# Side-chain swaps in a minibinder for a DUF4279 domain-containing protein

The target was a bacterial DUF4279 domain-containing protein: MPSETEYANTDFDLKSATPFDTLQRELDESCCVLHYTHGGDGHWHSIVESSHEDESDNRNAELDIAAILEAVNRLSPVAKAELHACYLREFNIGFHCWDTWAYIHTLPNAIVRAIADANCSIAVTLYPMRNPDGTPKE

The starting minibinder: MARYRALVYEDDGRYVLTVHELGEKEPLIRIEVEESELERGIELLKAGIRAFGLDPEGFPEIEEFREALRRLRER

Every structure here, and every gain, loss or tie in binding, was computed rather than measured.

Round 1. We begin with R14V, on the binder's second strand, where the arginine had no lasting contact with the target. What R14V did, basically, was leave predicted binding about where it was. The valine made no contact either, though small additions appeared along the first strand, including a hydrogen bond from binder D11 to the backbone of target H38. Position 14 probably lay too far from the interface to matter, and the starting design remained the parent sequence.

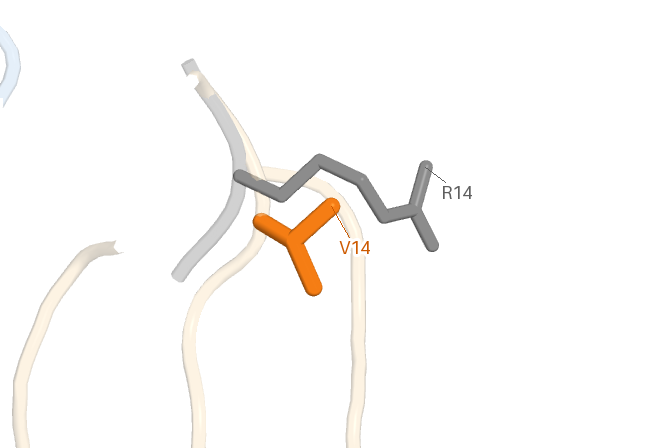
R14V, with the old side chain in gray and the new in orange; target residues, blue in these close-ups, are too distant to appear. The close-ups each come from a single predicted structure, whose polar contacts are dashed; the text goes by what most predictions agree on, which may be fewer bonds.

Round 2. Next came L22I/A47E/G48N. Binder L22, in a loop, rested against target N9, while A47 and G48 sat in the first helix, out of contact. L22I/A47E/G48N made predicted binding stronger. Yet I22 rested on the same N9, and neither new helix residue engaged the target, so the contacts did not explain the gain. No one swap could take the credit, and all three entered the parent sequence.

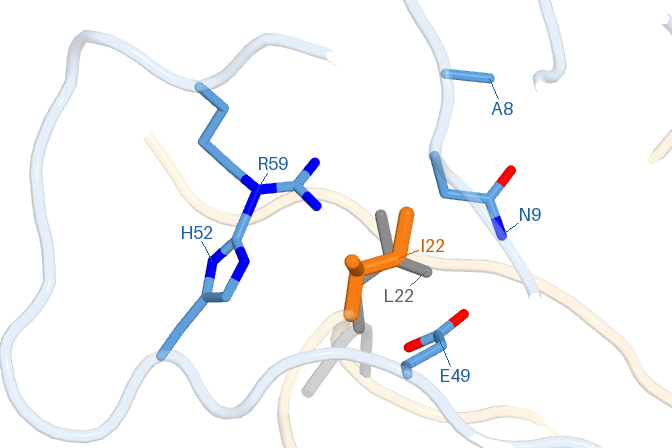
L22I with target A8, N9, E49, H52 and R59.

Round 3. P60Q/E61T changed the binder's second helix, where P60 lay against target Y127 and E61 just grazed it. Computationally, the binder carrying P60Q/E61T bound unfavorably compared with the parent sequence. Q60 kept the Y127 contact and added a hydrogen bond to target H96, while T61 lost touch. Perhaps a rigid proline suited that aromatic surface better than a flexible amide, although the threonine could also have been responsible. Neither was kept.

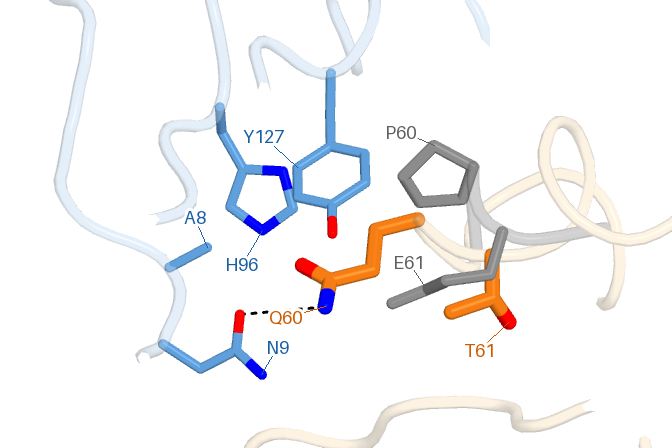
P60Q/E61T with target A8, N9, H96 and Y127.

Round 4. Now take L7K/E24D/P60G. L7, on the binder's first strand, nestled against target L34 and H35; loop residue E24 sat near the like charge of target E55; and P60 met target Y127. Predicted affinity after L7K/E24D/P60G was greatly reduced. No reliable bound arrangement emerged, leaving no new contacts to inspect. Putting a charge against L34 and removing the proline ring were both plausible costs, but they could not be separated. The parent sequence stood.

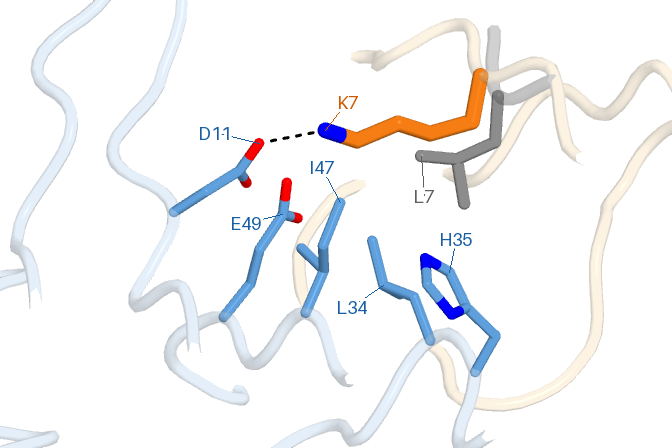
L7K with target D11, L34, H35, I47 and E49.

Round 5. R5Q/E24I/P60L revisited E24, near target E55, and P60, on target Y127. It also changed first-strand R5, which formed salt bridges with target D11 and E49 and leaned on L34. Here was the call for R5Q/E24I/P60L: predicted binding was sharply down. Q5 managed only a hydrogen bond to E49, I24 brushed target C32, L34 and H52, and L60 held no contact. Binder E10 also lost its backbone hydrogen bond to target T37. A neutral amide cannot replace a salt bridge, which probably contributed, and the variant was dropped.

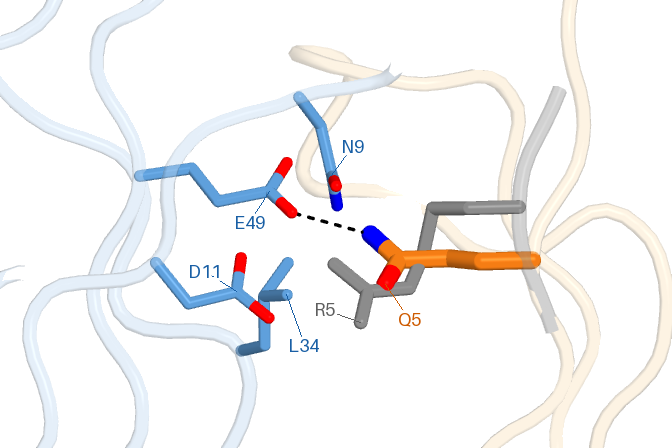
R5Q with target N9, D11, L34 and E49.

Round 6. K25H/P60Q paired the proline over target Y127 with a loop lysine. Binder K25 lay against target D28 and C32, engaging D28 through both a salt bridge and a hydrogen bond to its backbone. For K25H/P60Q, the model expected binding to fall steeply. H25 kept the packing and hydrogen-bonded to D28, but the salt bridge was gone. Q60 traded Y127 for target H96 and the backbone of P128, and binder I22 left target N9. A mostly neutral histidine may have been a poor partner for the aspartate, though P60Q confounded that reading. Both were discarded.

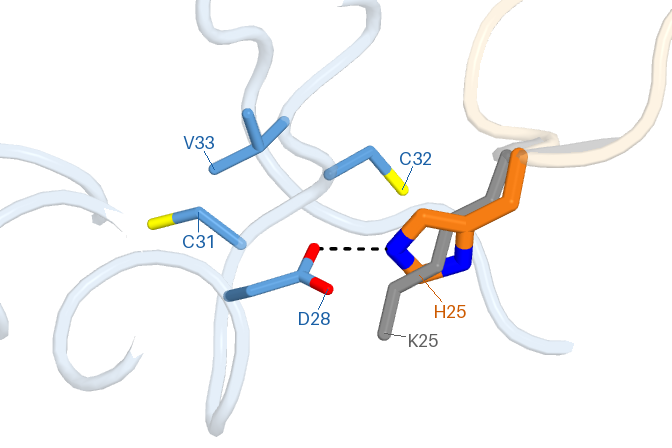
K25H with target D28, C31, C32 and V33.

Round 7. R5K/E10R altered the first strand twice. R5 bridged target D11 and E49, while binder E10 hydrogen-bonded through its backbone to target T37 and also bonded to the backbone of G40. What R5K/E10R did, basically, was cut predicted binding severely. The model could not place this binder with confidence. Lysine keeps the positive charge but lacks arginine's broad, forked tip, which may have mattered; so may the charge reversal at position 10. The parent sequence stayed.

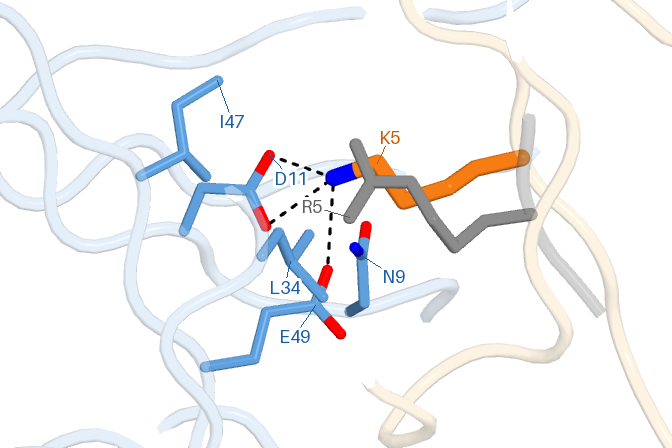
R5K with target N9, D11, L34, I47 and E49.

Round 8. I22Y/G23H enlarged neighboring loop residues. Binder I22 touched target N9, and the backbone of G23 hydrogen-bonded to target E49. I22Y/G23H made predicted binding essentially no different. Y22 covered target A8 as well as N9. H23 preserved the E49 bond, added one to the backbone of target S50, and settled against H52 and R59. The loop apparently had room for rings, but notice that more contacts brought no clear gain. The parent sequence was retained.

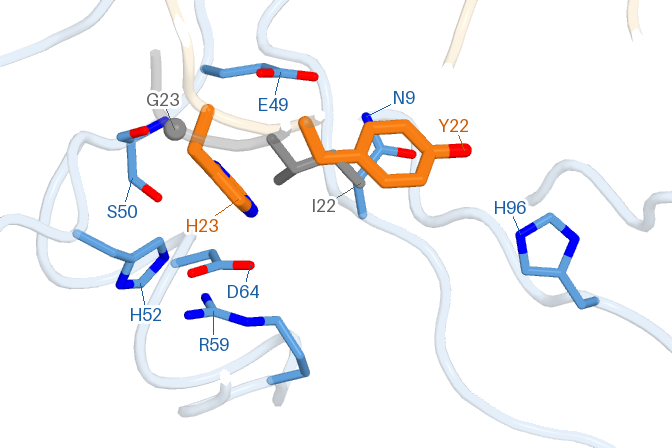
I22Y/G23H with target N9, E49, S50, H52, R59, D64 and H96.

Round 9. R5N came alone, replacing the arginine that paired with target D11 and E49 and lay along L34. Computationally, the binder carrying R5N bound very unfavorably compared with the parent sequence. It had no trustworthy placement on the target and was set aside. This time the loss belonged to position 5. Asparagine is short and uncharged, so it presumably could neither reach nor complement the acidic pair, a reading consistent with the earlier glutamine and lysine variants.

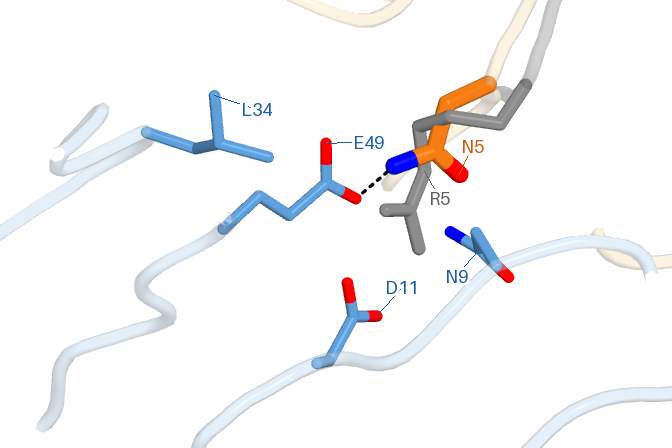
R5N with target N9, D11, L34 and E49.

Round 10. G23F was another single swap, at the loop glycine whose backbone bonded to target E49. Predicted affinity after G23F was much reduced. The phenylalanine lay against target S50, H52, R59 and D64, but the E49 hydrogen bond disappeared. Bulk alone was an unlikely explanation, since histidine had been tolerated here alongside I22Y. More likely, a nonpolar ring suited this polar pocket poorly and disturbed the backbone bond that histidine had preserved. Glycine stayed.

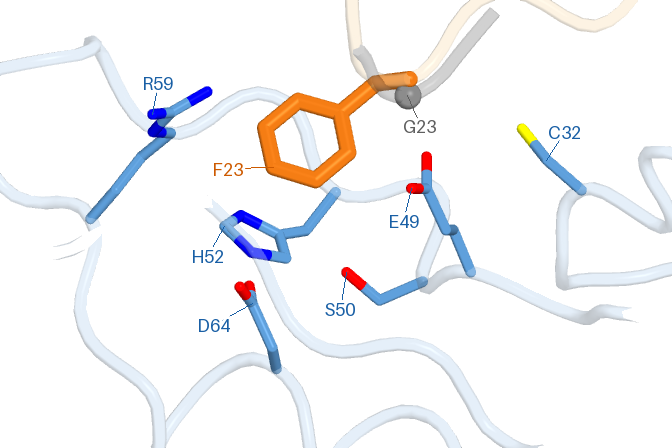
G23F with target C32, E49, S50, H52, R59 and D64.

Round 11. E57R reversed a charge in the loop before the binder's second helix, where the glutamate had no persistent target contact. Here was the call for E57R: predicted binding was up. R57 reached target M1, W98, R130, N131 and P132. Nearby, binder P56 now met target D133, P60 met R130, and E63 met P136. The arginine formed no salt bridge, so the benefit probably came from its long side chain extending the interface. E57R joined the parent sequence.

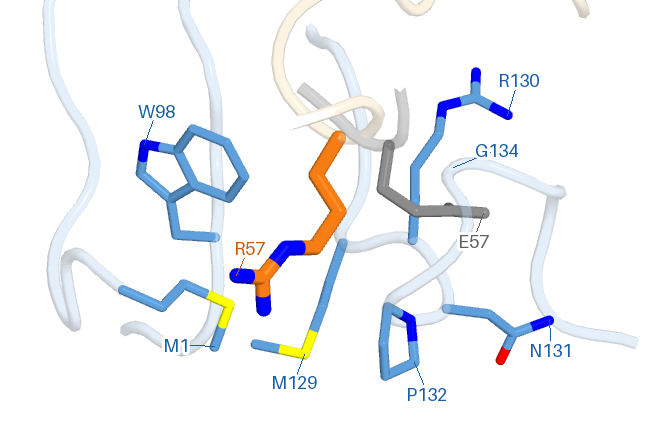
E57R with target M1, W98, M129, R130, N131, P132 and G134.

Round 12. R40T lay in the binder's first helix, where the arginine did not engage the target. For R40T, the model expected binding to hold about level. The threonine also stayed clear of the target. As at position 14, a side chain outside the interface seemed to have little influence, and the parent sequence kept R40.

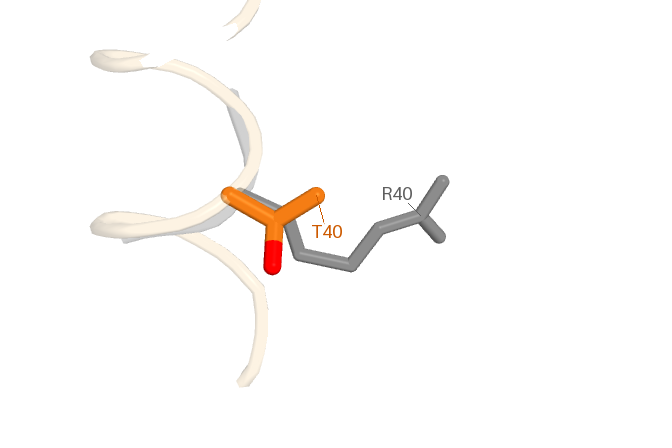
R40T, with no target residue near enough to be drawn.

Round 13. Then came R5I/E24D/E64R. R5 still bridged target D11 and E49, and E24 now skimmed target C32 and L34. E64, in the binder's second helix, lay on target Y127 and formed a salt bridge with R130. What R5I/E24D/E64R did, basically, was reduce predicted binding drastically. No convincing complex was found. Isoleucine offered the acidic pair nothing, and R64 might have repelled R130; given R5N, losing the arginine at position 5 may have been enough. None was carried forward.

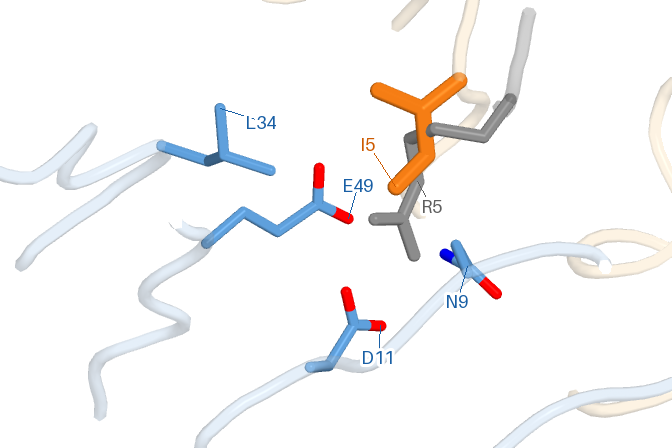
R5I with target N9, D11, L34 and E49.

Round 14. I22T/R57W/E61F changed binder I22, on target N9; R57, against target M1, W98 and R130 through P132; and E61, at the fringe of target Y127. I22T/R57W/E61F made predicted binding far weaker. The binder shifted, with T22 making only glancing contacts, W57 lying on target N131, P132 and K137, and F61 finding no partner. Binder A2 picked up target A8, but R3 lost its hydrogen bond to target Y7, P56 left D133, and P60 left Y127. The new rings may have fitted poorly, though no swap was isolated. The parent sequence was unchanged.

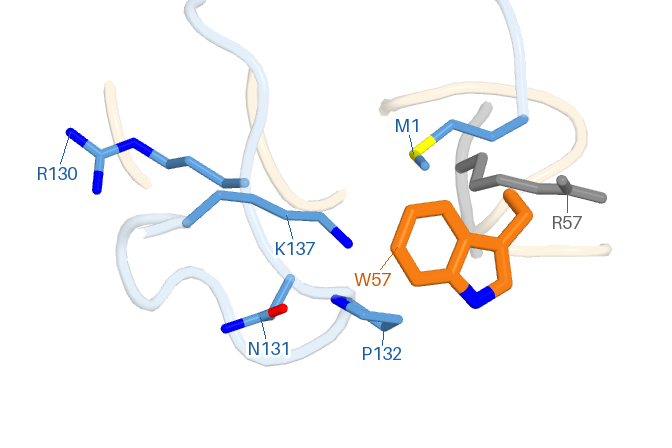
R57W with target M1, R130, N131, P132 and K137, the old binder superimposed on the new pose.

Round 15. Y9Q/E10Q/E64Q introduced three glutamines. First-strand Y9 lay across target H35 and T37, E10 hydrogen-bonded to target T37 and G40, and E64 contacted target Y127 and R130. Computationally, the binder carrying Y9Q/E10Q/E64Q bound far less favorably than the parent sequence. Q9 hydrogen-bonded to H35 but left T37, Q10 lost its hydrogen bonds, and Q64 kept Y127 without the salt bridge. Binder P56 and R57 also shed contacts. A loosened grip around target T37 was a plausible cause, and the swaps were dropped.

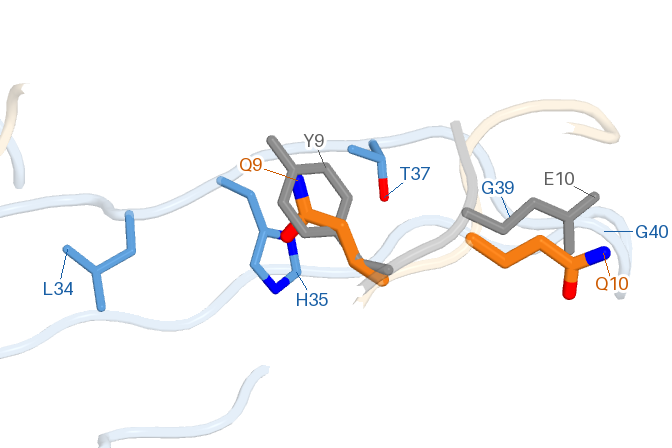
Y9Q/E10Q with target L34, H35, T37, G39 and G40.

Round 16. V8L/E64I combined a first-strand valine that had no steady target contact with the glutamate that met target Y127 and R130. Predicted affinity after V8L/E64I was improved. L8 stayed out of contact, and I64 kept Y127 while giving up the salt bridge. The binder also shifted: its M1 settled on target Y7 and R59, and its A2 paired backbones with Y7, in place of the bond from R3. Binder P56 left target D133, and R57 left target M1. A nonpolar partner for Y127 and a better-seated N-terminus may have outweighed those losses, though the swaps' shares were unknown. Both entered the parent sequence.

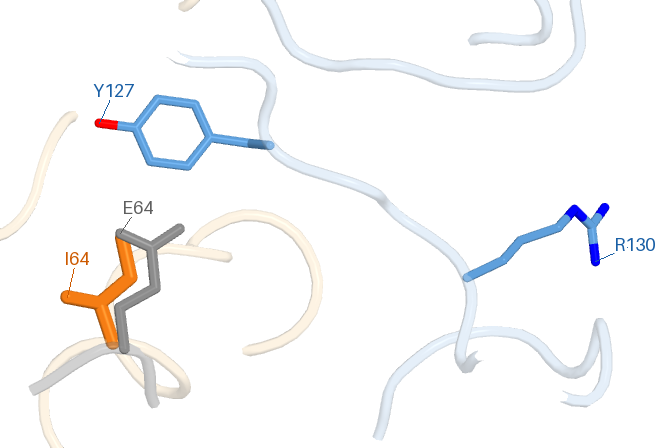
E64I with target Y127 and R130.

Round 17. Y9F/E10Q/K25Y changed binder Y9, on target H35 and T37; E10, bonded to target T37 and G40; and K25, paired with target D28 beside C32. Here was the call for Y9F/E10Q/K25Y: predicted binding was heavily down. The bound arrangement was too uncertain to read contacts from. Tyrosine could not supply the salt bridge to D28, and E10Q had appeared in an earlier loss, so either may have contributed, as might removing the hydroxyl from Y9. The parent sequence stood.

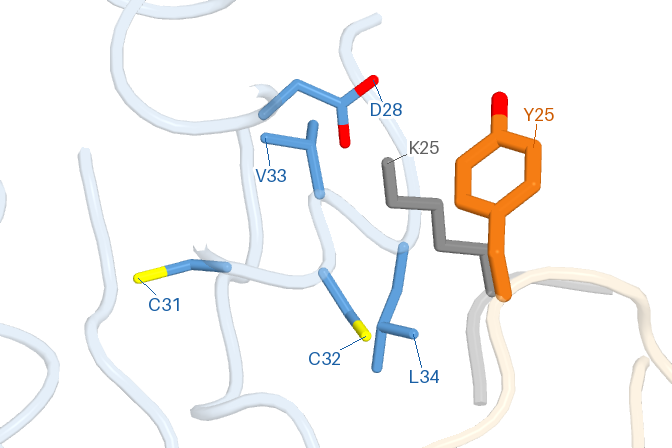
K25Y with target D28, C31, C32, V33 and L34, the variant superimposed on the earlier design's pose.

The best design overall came from round 16 and carried V8L/L22I/A47E/G48N/E57R/E64I. It was predicted to bind far better than the start, with a confidently modelled interface: MARYRALLYEDDGRYVLTVHEIGEKEPLIRIEVEESELERGIELLKENIRAFGLDPRGFPEIEIFREALRRLRER

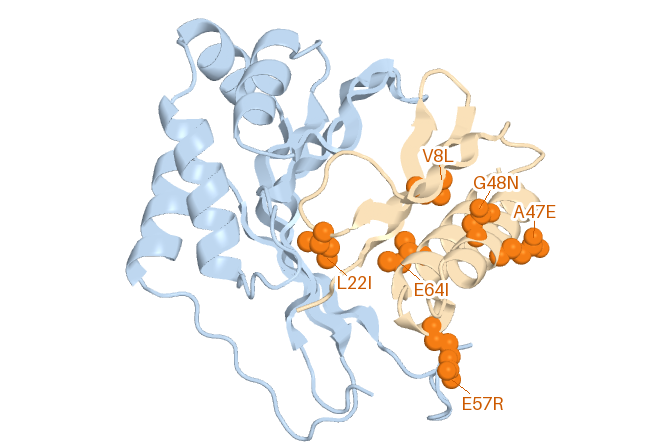
The final complex, with the target in pale blue, the binder in pale orange and side chains that differ from the start as orange spheres.

So what did this target want? The predictions favored, above all, arginine at binder position 5, spanning target D11 and E49; every variant replacing it fared far worse. They also favored keeping the rest of that strand, with nonpolar L7 on target L34, aromatic Y9 over H35 and T37, and E10 and D12 hydrogen-bonding to T37, G40 and H38. In the loop after the second strand, they favored a position 23 that preserved the backbone bond to target E49, as glycine did, and a positive K25 beside target D28.

Farther along, the predictions favored a long arginine at 57, which ended up against target K137 and E138, and nonpolar P60 and I64 on target Y127. They argued against phenylalanine at 23 and, less firmly because those swaps came in groups, against a charge at 7 or replacing Y9, E10, K25 or P60. Swaps at positions 14 and 40, away from the interface, made little predicted difference, and extra contacts were no guarantee of better predicted binding.